The surface this binder covers is a mostly helical face of the damage-inducible protein DinB from Cytophagia. It holds a cluster of histidines beside a hydrophobic patch, with polar and charged residues on the neighboring strands and loops. The binder is a helical minibinder of 68 residues.

Target sequence: MKERFTRLYEYNIWANNLFVDVLKSNVYKNEKITTLFHHIGNAQLIWLDRITHAEENVPGVWTEGSLPDAIKLVNRSSQRWLDFIYSQEEYEEVIKYKNSKGEAYENRISDILTHVANHGTHHRGQLATLLREEEITPPVSDFIFYVRT

Starting binder sequence: MTDEEFFAAEDEILERIQRNPELQERYRALMAAWADDPGDLEAQDALWRFLEEQGPTELYDKFVDSLQ

Predicted starting complex, target first:
């Protein structure tokens, strides 16, 4: 479990870094591109707060941020996810958290880990579509290409 | 729609799934298939379609349109 999630989140970091390189190297008019990349980072931090019960003041959460702010958010949250995975001995443990409305819910750690990684993968696909609409070639970020590196 | 509202709407999708045992069973099976082989595009597409079917119509389009 630990090795598989470590590999999945190392992939997640690799794929996000490819998008960082493309976003930094190009001029695009559609503000959705930066906001959607920022959304990936926001989701990573919120889920991390839920699973660790951390109350951190993290710049850029829910603010319209610059690309540098979004990059910092994604990088910091991704590293903290790797640290969490490393520290965890059991992945089928159920954790309790409060949702956006303050309502109590539960999930297995393995399900949360899978959801967060899939959420980022899904929105990177949407980012690729937005980049193509700007005539910018999106990065080749599929997992199969990660395993070739 | 703000990013906070968008995340909350995504959150509501998961909560709807958790309240329905049949949806929860399907969701966990789809997640397991994708996590087993994250390079499997059919598994990835199946999981995305399932989540979209549970959410508000045009959620992503509404979020994207609000930024223009």
């Amino acid at each position: 479990m630990k090795e598989r999630f470590t590999r999945l989140y190392e992939y997640n970091i690799w794929a996000n870094n490819l998008f960082v390189d493309v976003l930094k190297s190009n001029v695009y008019k559609n503000e959705k591109i930066t906001t959607l990349f920022h959304h990936i980072g926001n989701a990573q931090l919120i889920w991390l707060d839920r699973i660790t019960h951390a109350e951190e003041n993290v710049p850029g959460v829910w603010t319209e941020g610059s690309l540098p702010d979004a990059i910092k958010l994604v990088n910091r949250s991704s590293q903290r996810w790797l640290d969490f995975i490393y520290s965890q001995e059991e992945y089928e443990e159920v954790i309790k958290y409060k949702n956006s409305k303050g309502e109590a819910y539960e999930n297995r750690i393995s399900d949360i880990l899978t959801h967060v990684a899939n959420h980022g993968t899904h929105h990177r696909g949407q980012l690729a579509t937005l980049l193509r609409e700007e005539e910018i070639t999106p990065p080749v970020s599929d997992f199969i290409f990660y395993v070739r590196t | 729609m703000t990013d906070e509202e968008f995340f909350a709407a995504e959150d509501e999708i998961l909560e709807r799934i958790q309240r329905n045992p049949e949806l929860q069973e399907r969701y966990r099976a789809l997640m397991a298939a994708w996590a087993d082989d994250p390079g499997d595009l059919e598994a990835q597409d199946a999981l995305w379609r399932f989540l979209e079917e549970q959410g508000p119509t045009e959620l992503y389009d509404k979020f994207v349109d609000s930024l223009q």

At the start, binder helix 1 runs across target H39, W47, R50 and H115, helix 2 lies against the target helix bearing D111, T114 and N118, and the end of helix 4 reaches target K32. Every structure and binding effect described here is computed, with nothing measured. Each trial makes one substitution in the parent, meaning the best design so far, and is judged against it.

Trial 1. What does D11→H do in binder helix 1?

Prediction: It brings a large loss. The aspartate forms a salt bridge with target R50 and hydrogen bonds with target S100. Histidine instead touches target W47 and hydrogen-bonds to R50 and Y97. Being bulkier and mostly neutral, it probably cannot make up for the charge pairing and the hold on the loop.

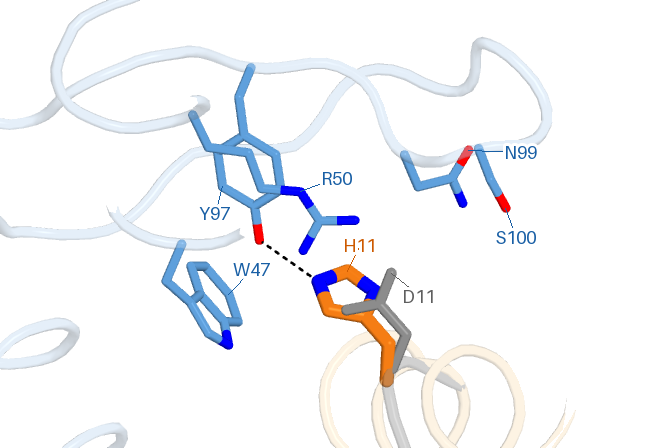
Binder D11→H near target W47, R50, Y97 and S100, with the old side chain gray, the new one orange and target residues blue. Throughout, dashed lines are the polar contacts of just the one model drawn; only those that persist from model to model count as bonds in the text.

Trial 2. How does D65→E, a longer acid in binder helix 4, fare?

Prediction: The substitution is advantageous, and E65 is carried forward in the new parent. Neither side chain keeps a lasting contact with the target, and binder D11 loses its hydrogen bond to the backbone of target S100. The contacts do not explain the gain.

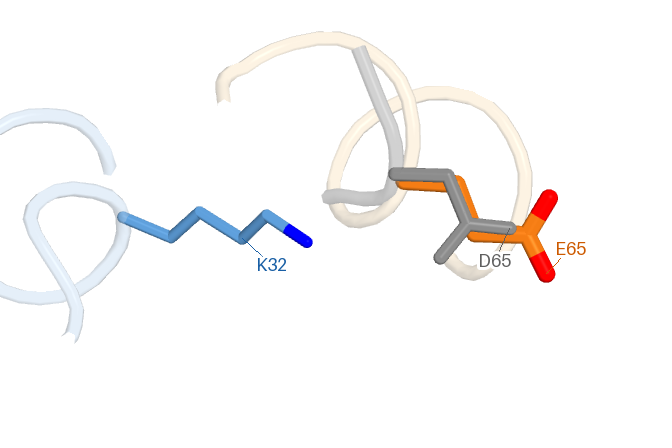
Binder D65→E, shown with target K32.

Trial 3. What follows from D3→L, near the start of binder helix 1?

Prediction: This is damaging, so D3 stays. The aspartate hydrogen-bonds to target H39 and N42, which a leucine side chain cannot do. Leucine rests against target T35, W62 and E64, and that contact seems a poor exchange for the polar links.

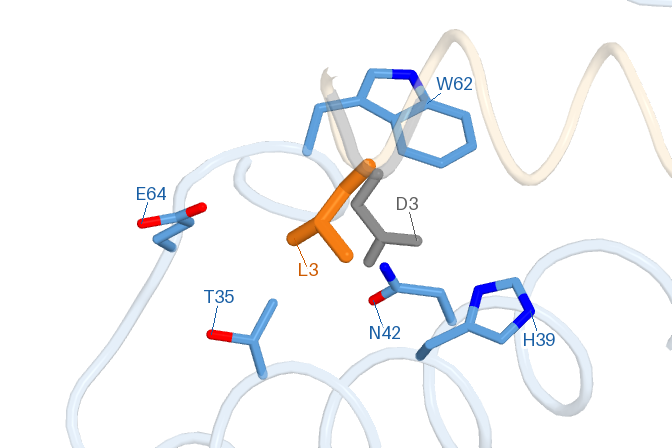
Binder D3→L among target T35, H39, N42, W62 and E64.

Trial 4. Does A29→S in binder helix 2 make a difference?

Prediction: It is tolerated, with no clear change, and the parent keeps A29. Neither alanine nor serine engages the target consistently, so the added hydroxyl presumably has no partner there.

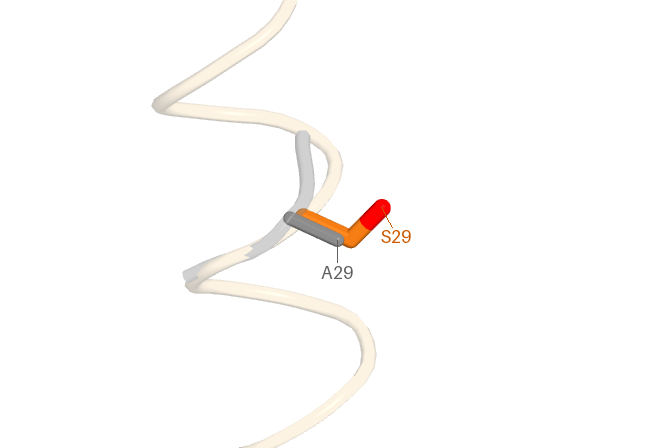
Binder A29→S, with no target residue near enough to show.

Trial 5. What comes of reversing a charge in binder helix 4 with K62→E?

Prediction: A loss results, and K62 remains. Neither residue has a persistent target contact, although binder Q44 loses a hydrogen bond to target N118 elsewhere. Another acid might unsettle an already acidic binder, but the contacts give no direct explanation.

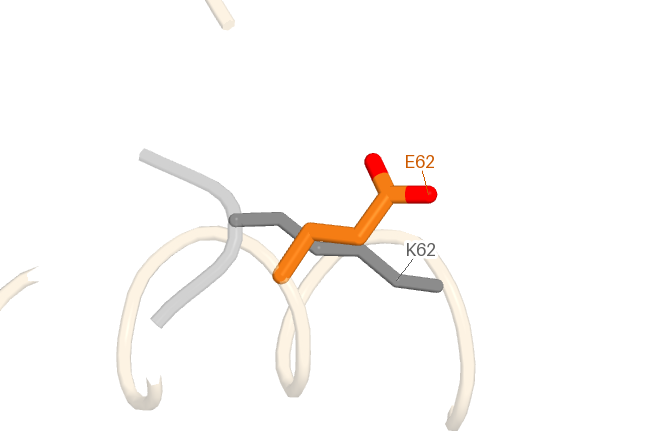
Binder K62→E, with no target residue within drawing distance.

Trial 6. How does the design respond to E4→F in binder helix 1?

Prediction: The substitution is damaging and is dropped. Glutamate lies against target W62, and phenylalanine keeps that contact while reaching target S100. Other contacts form, but hydrogen bonds disappear between binder D3 and target N42, binder Q44 and target N118, and binder W48 and target H122. The ring may gain its packing by nudging the binder away from these partners.

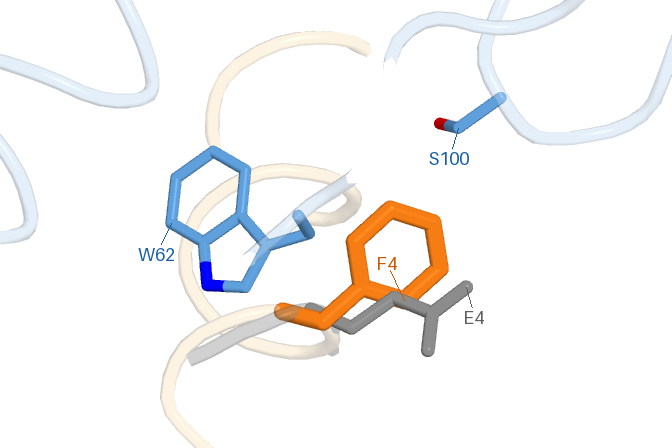
Binder E4→F beside target W62 and S100.

Trial 7. What happens when L14→F enlarges a hydrophobic residue in binder helix 1?

Prediction: The outcome is a loss, leaving L14 in place. Both side chains sit against target W47 and H115, so the ring finds no new partner, while binder R19 loses its hydrogen bond to target Y105. The extra bulk may disturb how the helix is seated.

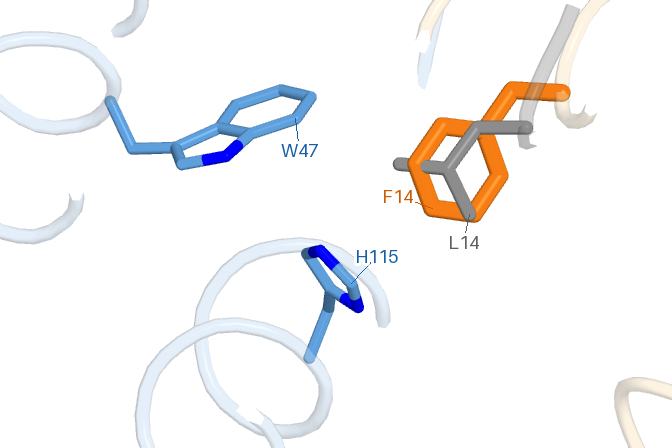
Binder L14→F next to target W47 and H115.

Trial 8. What is the effect of R28→L in binder helix 2?

Prediction: It is damaging, and R28 is retained. Arginine forms salt bridges with target E92 and D111, despite lying near the positive target R108. Leucine removes that repulsion but only grazes D111. The salt bridges appear to be worth more than the nearby like charge costs.

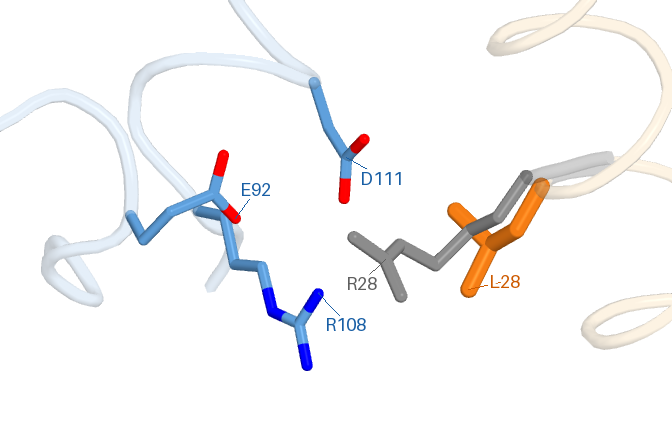
Binder R28→L with target E92, R108 and D111.

Trial 9. Where does F6→S in binder helix 1 lead?

Prediction: It leads to a large loss, so F6 stays. The phenylalanine ring lies against target H39 and H123, whereas serine makes only faint contact with H39. Neighboring binder F7 also loses touch with target H39. A small polar residue probably leaves these histidines poorly covered.

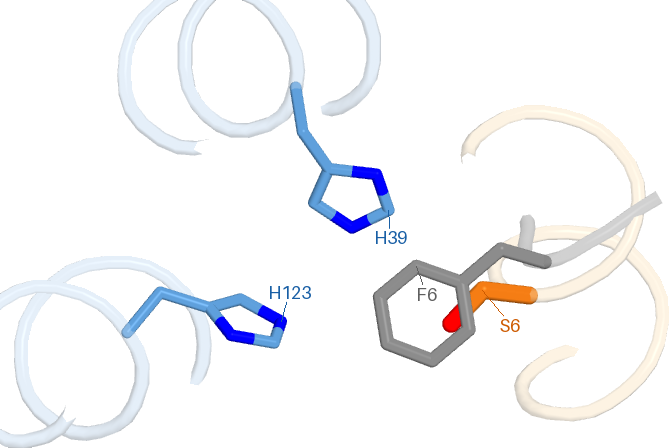
Binder F6→S near target H39 and H123.

Trial 10. What does adding a hydroxyl through F7→Y do in binder helix 1?

Prediction: The substitution is severely damaging and is not kept. Phenylalanine nestles among target H39, A43, I46, W47, R50 and W62. Tyrosine keeps H39, A43 and I46 and hydrogen-bonds to H39, while binder D3 loses its hold on that histidine. The hydroxyl may compete with D3 or force the ring into a poorer position, so a new hydrogen bond need not be a net benefit.

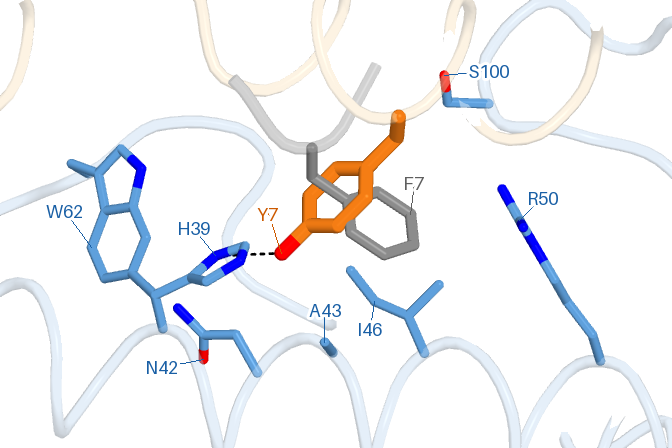
Binder F7→Y amid target H39, N42, A43, I46, R50 and W62.

Trial 11. How does L14→E, placing an acid in binder helix 1, turn out?

Prediction: The loss is large, and the parent is unchanged. Leucine contacts target W47 and H115, but the glutamate variant cannot be placed reliably on the target, so its contacts are unknown. Burying a charge is a plausible cost. Together with trial 7, this suggests a preference for a medium-sized nonpolar residue.

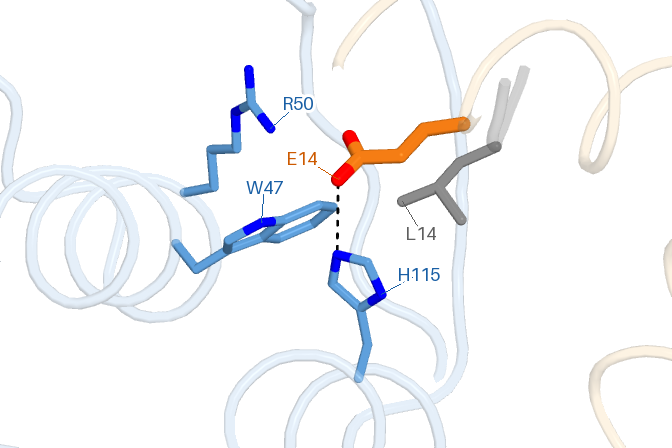
Binder L14→E, shown with target W47, R50 and H115.

Trial 12. What does D3→W bring to binder helix 1?

Prediction: It is strongly damaging, and D3 again remains. The hydrogen bonds to target H39 and N42 go, and tryptophan merely brushes those residues and target W62 and E64. As with leucine, the missing polar links are a likely cause, here with little packing in return.

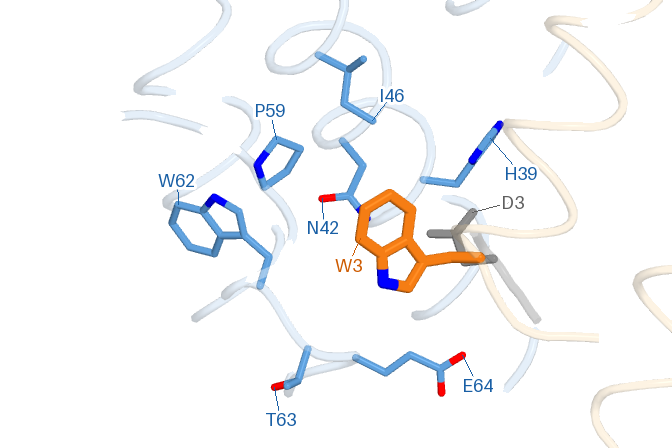
Binder D3→W with surrounding target residues including H39, N42, W62 and E64.

Trial 13. What happens with P56→K in binder helix 4?

Prediction: The gain is large, and K56 joins E65 in the new parent. Proline has no regular target partner, whereas lysine hydrogen-bonds to target H115. Helix 1 also rearranges its contacts: binder E10 gains a hydrogen bond to H115, binder F6 moves from target H123 to H119, binder F7 gains target N42 and loses W47, and binder E4 leaves target W62. The benefit may come from the lysine's bond, from freeing the backbone of proline's constraint, or from this wider reseating.

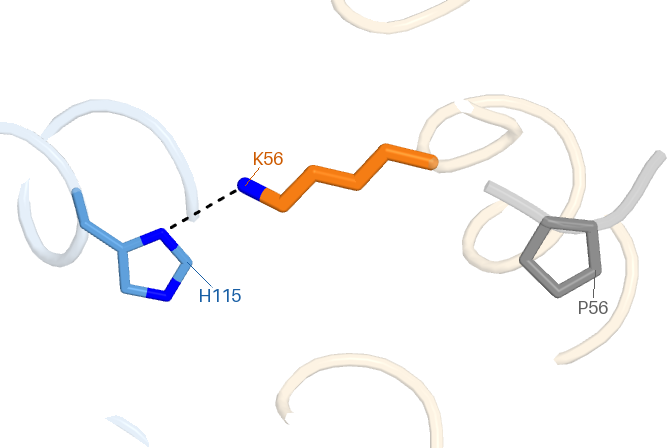
Binder P56→K beside target H115, with the old binder laid onto the new pose.

Trial 14. How does D3→A, a shorter side chain in binder helix 1, compare with this parent?

Prediction: It registers a loss and is set aside. Alanine gives up the hydrogen bonds to target H39 and N42 and only skims target W62. Small, medium and large nonpolar replacements have all fared worse, which points to aspartate's hydrogen bonding more than its size.

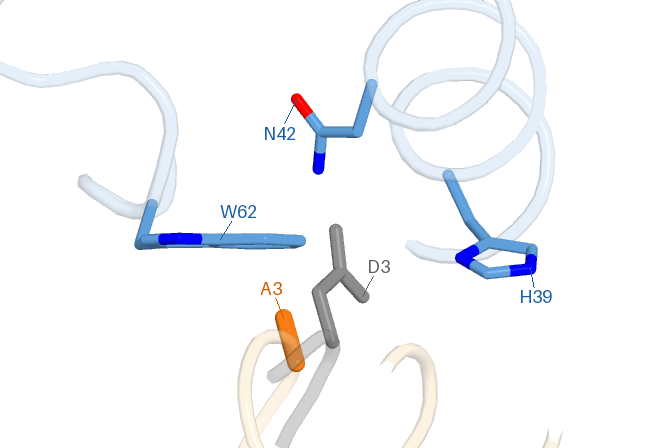
Binder D3→A near target H39, N42 and W62.

Trial 15. What does the charge reversal E15→R do in binder helix 1?

Prediction: It is tolerated, about level with the parent, which keeps E15. Glutamate hydrogen-bonds to target N99 but lies near the negative target E103. Arginine bonds to the backbone of target A104 instead, and both lean on target Y105. Hydrogen bonding to target S100 meanwhile passes from binder D11 to binder E4. These exchanges seem to cancel.

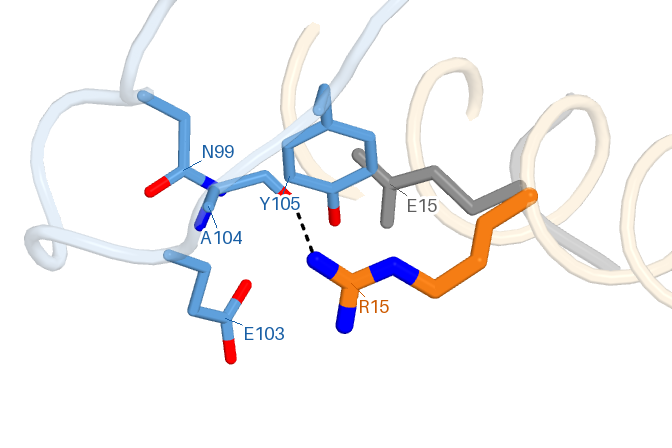
Binder E15→R alongside target N99, E103, A104 and Y105.

Trial 16. What is the result of Y60→Q in binder helix 4?

Prediction: The substitution is damaging, so Y60 stays. Tyrosine spreads over target H119, H122 and H123. Glutamine still touches H122 and H123, hydrogen-bonds to H122 and keeps the backbone bond to target Q126. However, the H119 contact goes, as does the bond from binder K56 to target H115. The broad ring probably supports this arrangement better than a flexible amide.

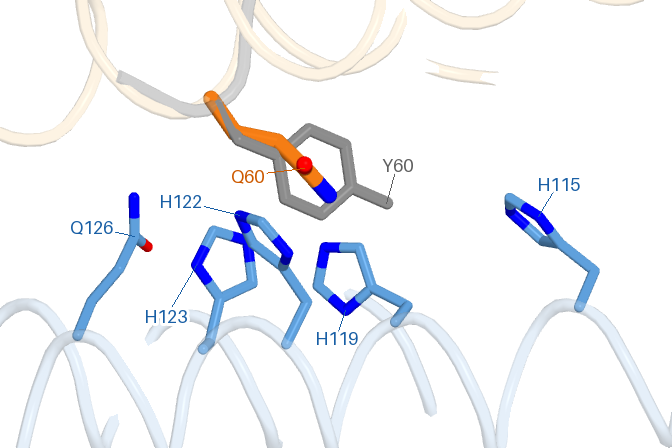
Binder Y60→Q among target H115, H119, H122, H123 and Q126.

Trial 17. How does E12→I in binder helix 1 fare?

Prediction: A large loss follows, and E12 is kept. Glutamate forms a salt bridge with target K101, which isoleucine hardly reaches. Several changes from trial 13 also reverse: binder F6 returns from target H119 to H123, binder F7 returns from target N42 to W47, and binder E10 loses its bond to target H115. The salt bridge may help hold helix 1 in its newer position.

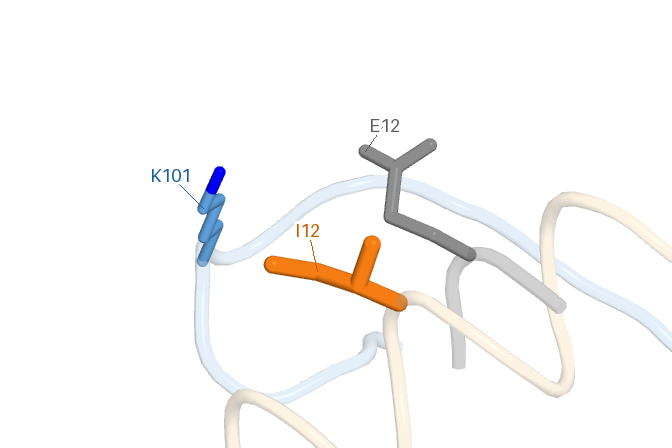
Binder E12→I next to target K101.

The best design overall is D65→E + P56→K, a large predicted gain over the start, with a confidently modelled interface.

Final binder sequence: MTDEEFFAAEDEILERIQRNPELQERYRALMAAWADDPGDLEAQDALWRFLEEQGKTELYDKFVESLQ

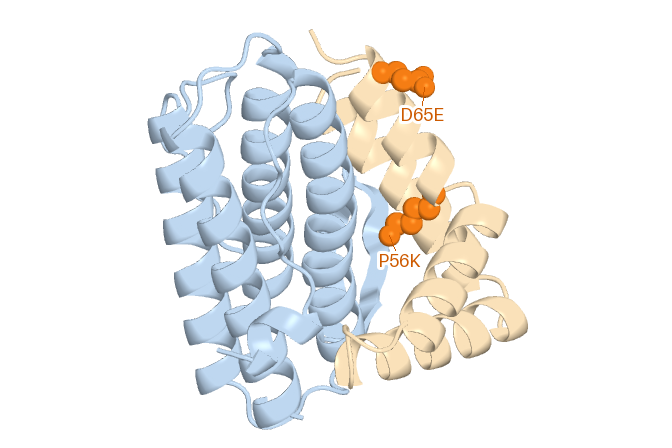
The whole final complex, with the target pale blue, the binder pale orange and the side chains of binder K56 and E65 as orange spheres.

Against this target, the predictions favor nonpolar and aromatic cover for the histidines and the patch beside them. That means binder F6 over target H39 and H119, binder F7 against target A43 and I46, a medium-sized binder L14 at target H115, and binder Y60 across target H119, H122 and H123. Binder W34 also makes broad contact around target T114 and N118, though no trial tests it.

Around this packing, they favor matched polar partners: binder D3 for target H39 and N42, the binder acids D11 and E12 for target R50 and K101, binder R28 for target E92 and D111, and lysine in place of proline at binder position 56, within reach of target H115. Binder positions 15 and 29 accept the alternatives tried, while E65 and K62 are preferred for reasons the contacts leave open. The predictions discourage trading these hydrogen bonds and salt bridges for hydrophobic side chains, removing the rings at binder positions 6 and 60, adding a ring at 4 or a hydroxyl at 7, and putting extra bulk or an acid at 14.